Researcher: The target is a DUF5071 domain-containing protein from Planctomycetia: MTIDDDLIIRSKFDCEKVDRLIQRGYPAVAAHIPNMFQWLQDMNWPVAKKLAPFLLSIGEPICPEIRRVFDGDDPIWKYWVIVVLLTQLPPELVQPFRPDLERLATSPTPAEQAELLDEAAADLLDQLDSAPN

The starting nanobody, numbered sequentially along its chain, is: QVQLVESGGGLVQAGGSLRLSCTASGRIFVIESMAWFRQAPGKEREFLATVDAYKGRTYYMDSVKGRFTISRDKGKNTVYLQMDSLKPEDTAVYYCTAKDYFDDDVPYWGQGTQVTVSS

Modeller: All structures and binding effects here are computed, not measured.

Researcher: Should replacing the binder's tyrosine 54 with aspartate and tyrosine 101 with histidine be avoided?

Modeller: Yes, predicted binding drops sharply. In the starting design, Tyr54 in CDR2 rests against target Tyr79 and Trp80 and hydrogen-bonds to Glu115, while Tyr101 in CDR3 lies against target Met43 and Trp80. The variant has no reliable placement. Aspartate might repel Glu115, but either replacement could be responsible.

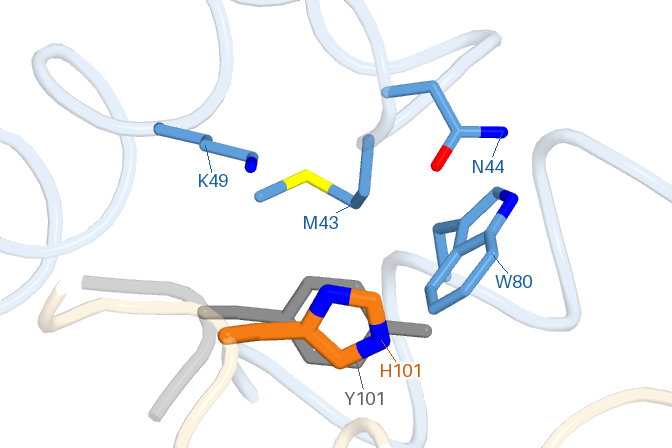
Tyrosine 101 to histidine, with the old side chain gray, the new one orange, and target Met43, Asn44, Lys49 and Trp80 blue. In every panel, a dashed line is a polar contact in that particular model; some don't hold up in repeat predictions, and the text doesn't count them.

Researcher: True or false: alanine 53 to valine with tyrosine 54 to tryptophan changes binding very little.

Modeller: False; modelled binding deteriorates. Ala53 only grazes target Tyr79, and both replacements add bulk to CDR2. Crowding is possible, but the variant's position is too uncertain to tell.

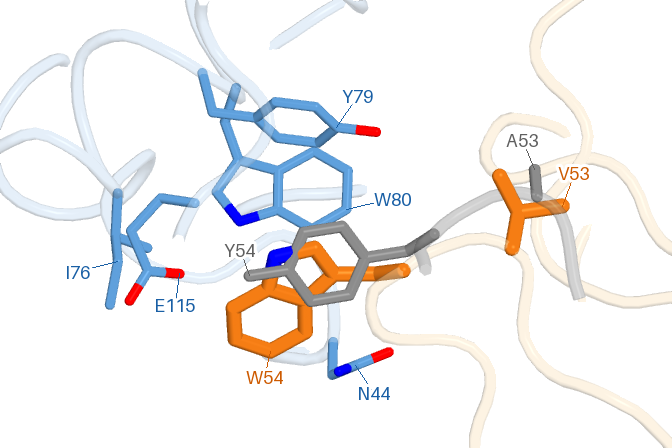
Alanine 53 to valine and tyrosine 54 to tryptophan, near target Tyr79, Trp80 and Glu115.

Researcher: Is valine 30 to alanine with tyrosine 101 to isoleucine a gain in affinity?

Modeller: No, it reduces predicted affinity, and no clear binding arrangement emerges. Val30 in CDR1 sits against target Val84 and Gln88. Alanine offers less surface there, and isoleucine lacks Tyr101's flat ring, so both could cost packing.

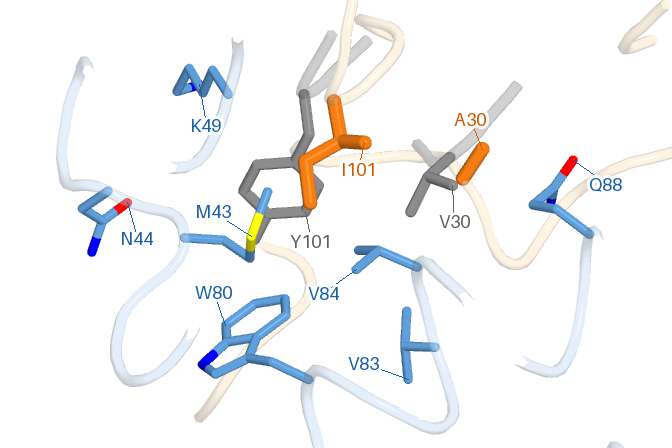
Valine 30 to alanine and tyrosine 101 to isoleucine, near target Met43, Trp80, Val84 and Gln88.

Researcher: Do tyrosine 54 to serine and phenylalanine 102 to histidine render the binder less effective?

Modeller: Yes, far less effective in the predictions, which leave its placement unresolved. Phe102 in CDR3 covers a hydrophobic patch of target Ala52, Pro53, Leu56 and Val84. Histidine may be too polar for it, and serine too short to keep Tyr54's contacts.

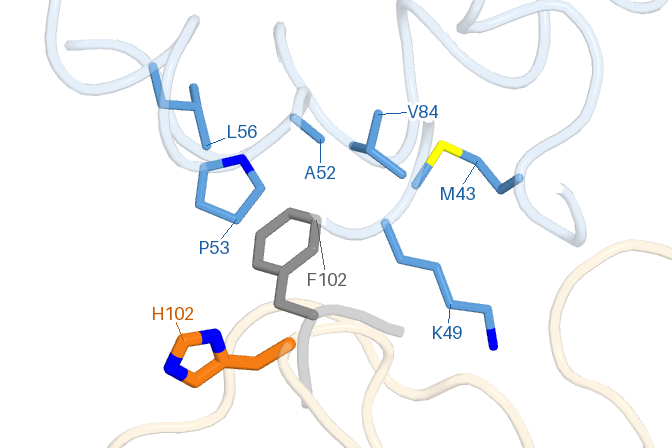
Phenylalanine 102 to histidine, near target Ala52, Pro53, Leu56 and Val84.

Researcher: Judge tyrosine 101 to asparagine alone: does binding drop?

Modeller: Yes, computed binding drops, and the complex is poorly defined. A short, polar amide probably cannot replace the ring against target Met43 and Trp80. The starting sequence remains the working design.

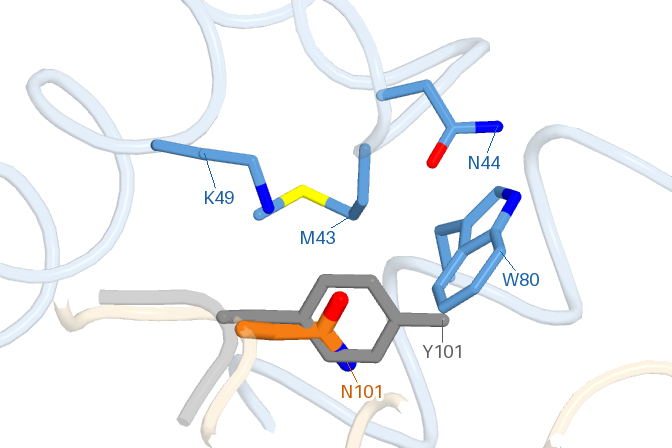
Tyrosine 101 to asparagine, near target Met43 and Trp80.

Researcher: Do isoleucine 28 to tryptophan and tyrosine 54 to arginine compromise binding?

Modeller: No, they are a predicted improvement, and both enter the working design. In CDR1, Ile28 only brushes target Gln88, whereas Trp28 lies against target Leu56 and Ser57. Arg54 keeps the packing on target Tyr79 and Trp80, forms a salt bridge with Glu115 and hydrogen-bonds to its backbone. The binder's Lys55 loses its own bridge to Glu115, while Tyr101's backbone gains a hydrogen bond to target Lys49. Either replacement could account for the gain.

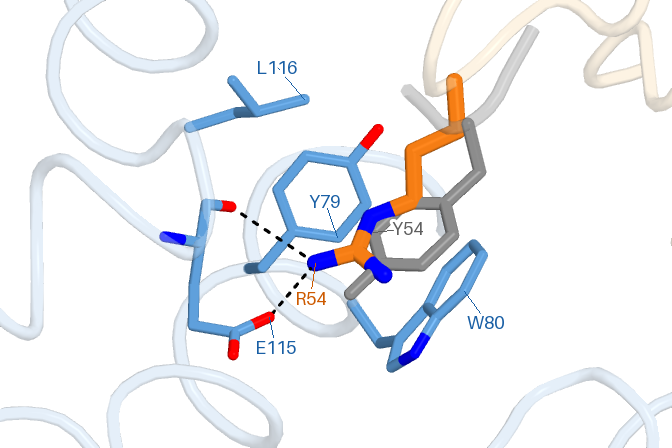
Tyrosine 54 to arginine, near target Tyr79, Trp80 and Glu115.

Researcher: Should lysine 55 to tyrosine with phenylalanine 102 to leucine be avoided?

Modeller: No, the pair boosts predicted binding and is carried forward. Lys55 now scarcely reaches target Ala114 and Leu116, whereas tyrosine settles against Leu116. Leu102 keeps target Pro53 and Val84 but gives up phenylalanine's contacts with Met43, Ala52 and Leu56. Tyr101's backbone hydrogen bond also disappears. The new CDR2 packing may outweigh these losses, though neither replacement appears alone.

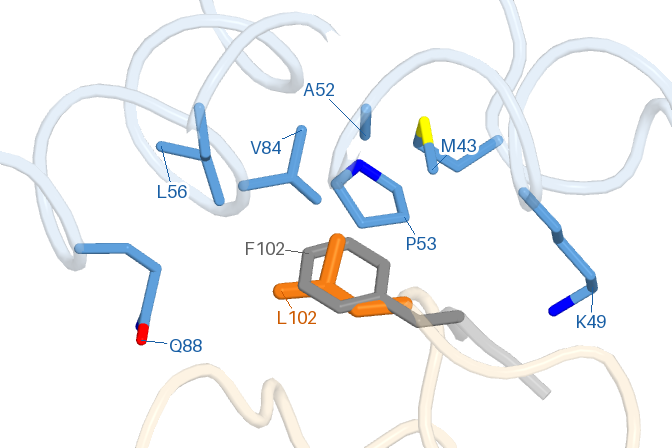
Phenylalanine 102 to leucine, near target Pro53, Leu56 and Val84.

Researcher: True or false: tyrosine 101 to phenylalanine changes the working design's binding very little.

Modeller: False; predicted binding deteriorates greatly, with no dependable docking. Only the hydroxyl is removed, so a ring alone seems insufficient. Tyr101's packing against target Met43 and Trp80 doesn't explain why.

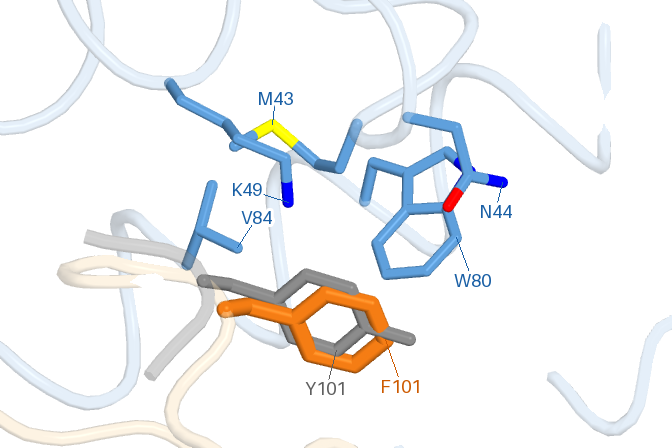
Tyrosine 101 to phenylalanine, near target Met43, Asn44 and Trp80.

Researcher: Is leucine 102 to arginine a gain-of-affinity replacement?

Modeller: No, modelled affinity falls steeply, and the binder finds no convincing position. Leucine's partners, target Pro53 and Val84, are nonpolar and probably accommodate a charge poorly.

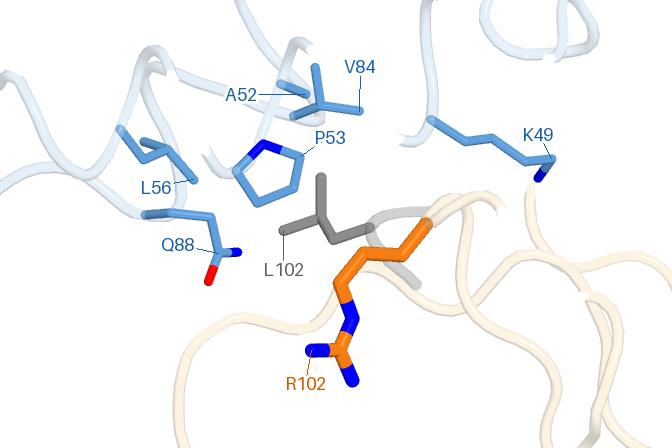
Leucine 102 to arginine, laid onto the earlier design's pose near target Pro53 and Val84.

Researcher: Do tryptophan 28 to serine and arginine 54 to tyrosine make the binder less effective?

Modeller: Yes, much less effective by prediction. Ser28 loses target Leu56 and Ser57 and just skims Gln88. Tyr54 still packs against target Tyr79 and Trp80 and hydrogen-bonds to Glu115, but cannot form the salt bridge. The binder's Tyr55 leaves target Leu116, and Leu102 trades target Val84 for Leu56 and Gln88, suggesting a wider shift.

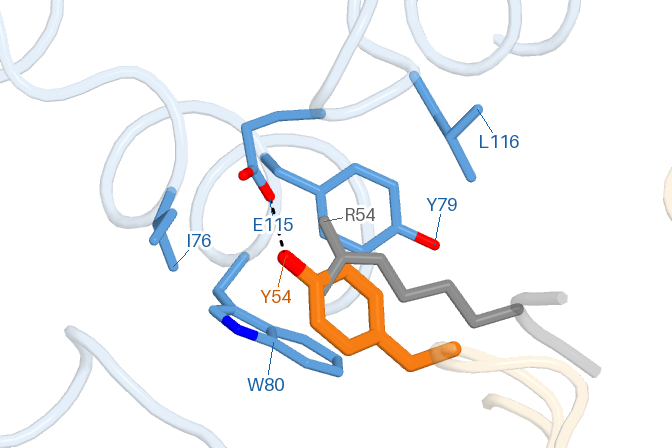
Arginine 54 to tyrosine, near target Tyr79, Trp80 and Glu115.

Researcher: Judge arginine 54 to phenylalanine with aspartate 103 to glycine: does binding drop?

Modeller: Yes, predicted binding drops heavily, leaving the geometry uncertain. Phenylalanine can make neither of arginine's polar links to target Glu115. Asp103 has little contact with target Lys49, but glycine could loosen CDR3, so both may contribute.

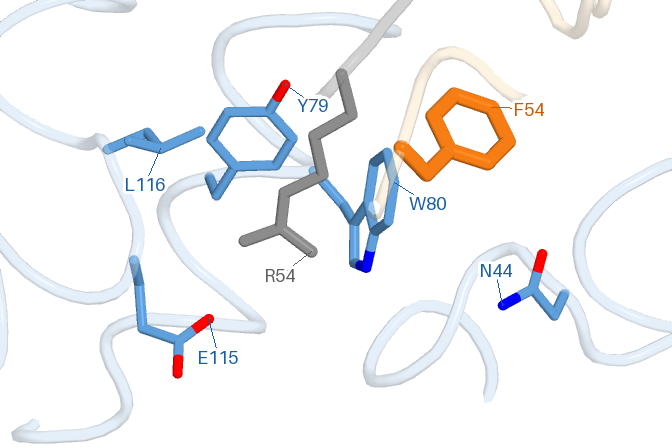
Arginine 54 to phenylalanine, near target Tyr79, Trp80 and Glu115.

Researcher: Does arginine 54 to tyrosine by itself compromise binding relative to the working design?

Modeller: Yes, severely, according to the predictions. Packing against target Tyr79 and Trp80 survives, but the salt bridge and hydrogen bond to Glu115 go. Tyr55 also loses target Leu116, and Leu102 loses target Val84. This isolates arginine's value and suggests that its hold on Glu115 helps seat the other contacts.

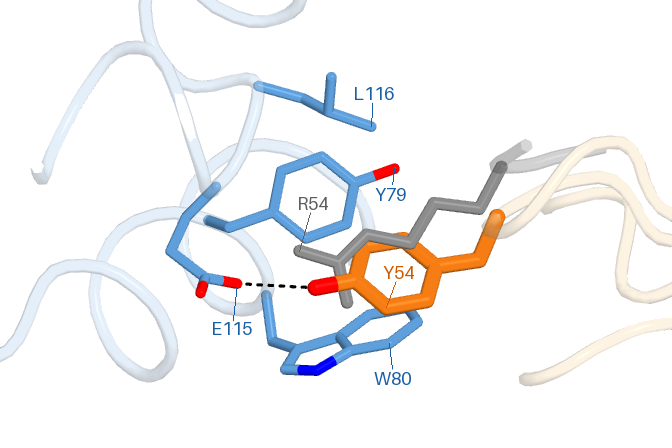
Arginine 54 to tyrosine, near target Tyr79, Trp80, Glu115 and Leu116.

Researcher: Should tyrosine 101 to valine with leucine 102 to tryptophan be avoided?

Modeller: Yes, computed binding falls a long way, without a trustworthy arrangement. Valine may underfill the space by target Met43 and Trp80, and tryptophan may crowd target Pro53 and Val84. Their effects cannot be separated.

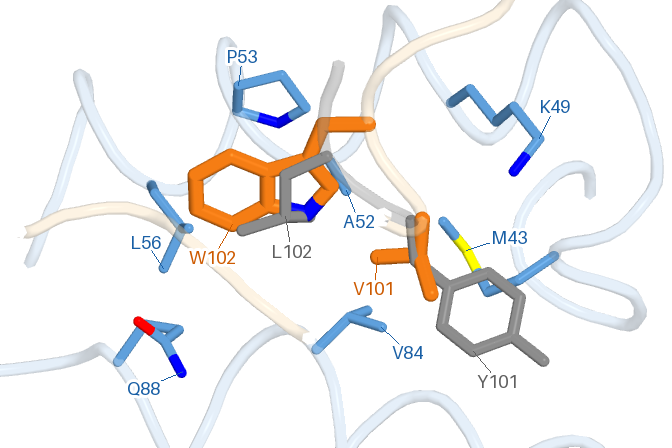
Tyrosine 101 to valine and leucine 102 to tryptophan, laid onto the earlier design's pose near target Met43, Pro53 and Val84.

Researcher: True or false: aspartate 104 to asparagine changes binding very little.

Modeller: False; predicted binding improves, and Asn104 joins the working design. Asp104 in CDR3 forms a salt bridge with target Lys49 in the starting design, but by now has no consistent contact. Asparagine packs against target Pro46 and Lys49 and hydrogen-bonds to Pro46's backbone. Its amide can donate a hydrogen bond to a carbonyl, which charged aspartate cannot, and that plausibly explains the gain.

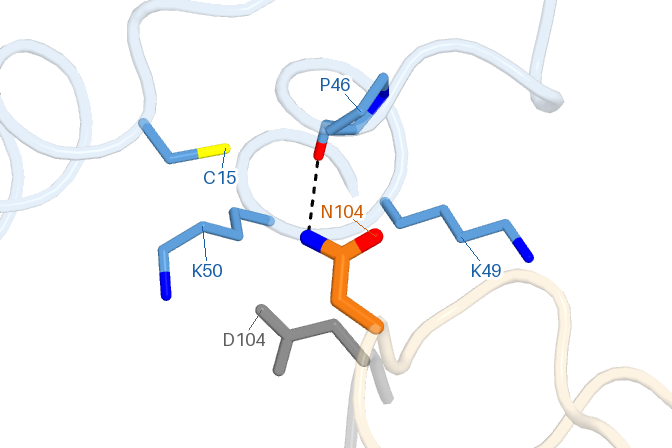
Aspartate 104 to asparagine, near target Pro46 and Lys49.

Researcher: Is arginine 54 to leucine with tyrosine 55 to asparagine a gain in affinity?

Modeller: No, expected affinity is greatly reduced, and the placement is unreliable. Leucine cannot reproduce arginine's bonds to target Glu115, and asparagine offers target Leu116 less nonpolar surface than tyrosine does. Either loss could matter.

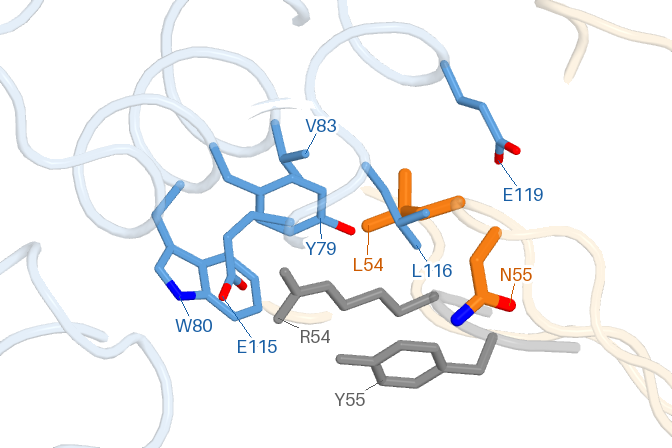
Arginine 54 to leucine and tyrosine 55 to asparagine, near target Tyr79, Glu115 and Leu116.

Researcher: Which design is best overall?

Modeller: The one carrying Trp28, Arg54, Tyr55, Leu102 and Asn104, with a confidently modelled interface and far better predicted binding than the start: QVQLVESGGGLVQAGGSLRLSCTASGRWFVIESMAWFRQAPGKEREFLATVDARYGRTYYMDSVKGRFTISRDKGKNTVYLQMDSLKPEDTAVYYCTAKDYLDNDVPYWGQGTQVTVSS

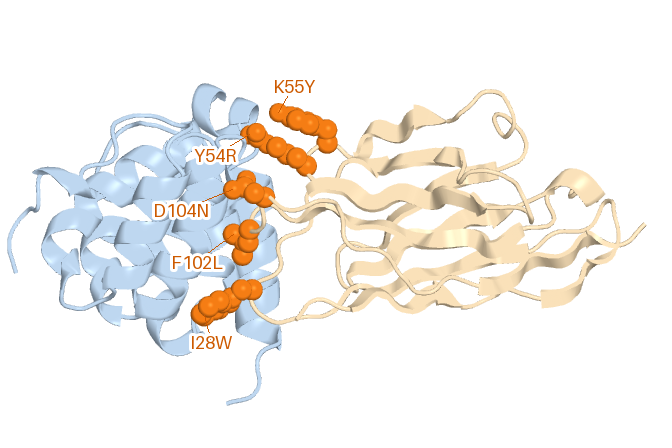
The final complex, with the target pale blue, the binder pale orange and the side chains that differ from the start as orange spheres.

Researcher: What does this target want from a binder?

Modeller: The predictions most clearly favor arginine at 54, pairing with target Glu115 and resting on Tyr79; tyrosine at 101, against target Met43 and Trp80; and a neutral amide at 104, bonding to target Pro46's backbone.

The favored design also has hydrophobic packing from Leu102 on target Pro53 and Val84, Trp28 on target Leu56, Ser57 and Gln88, Val30 on target Val84 and Gln88, and Tyr55 on target Leu116. Its unchanged Glu32 pairs with target Lys49, framework Lys74 pairs with target Glu119 and Asp123, and Phe29's backbone hydrogen-bonds to target Gln88.

The predictions argue against giving up Arg54's positive charge, putting arginine at 102, or replacing Tyr101, even with phenylalanine.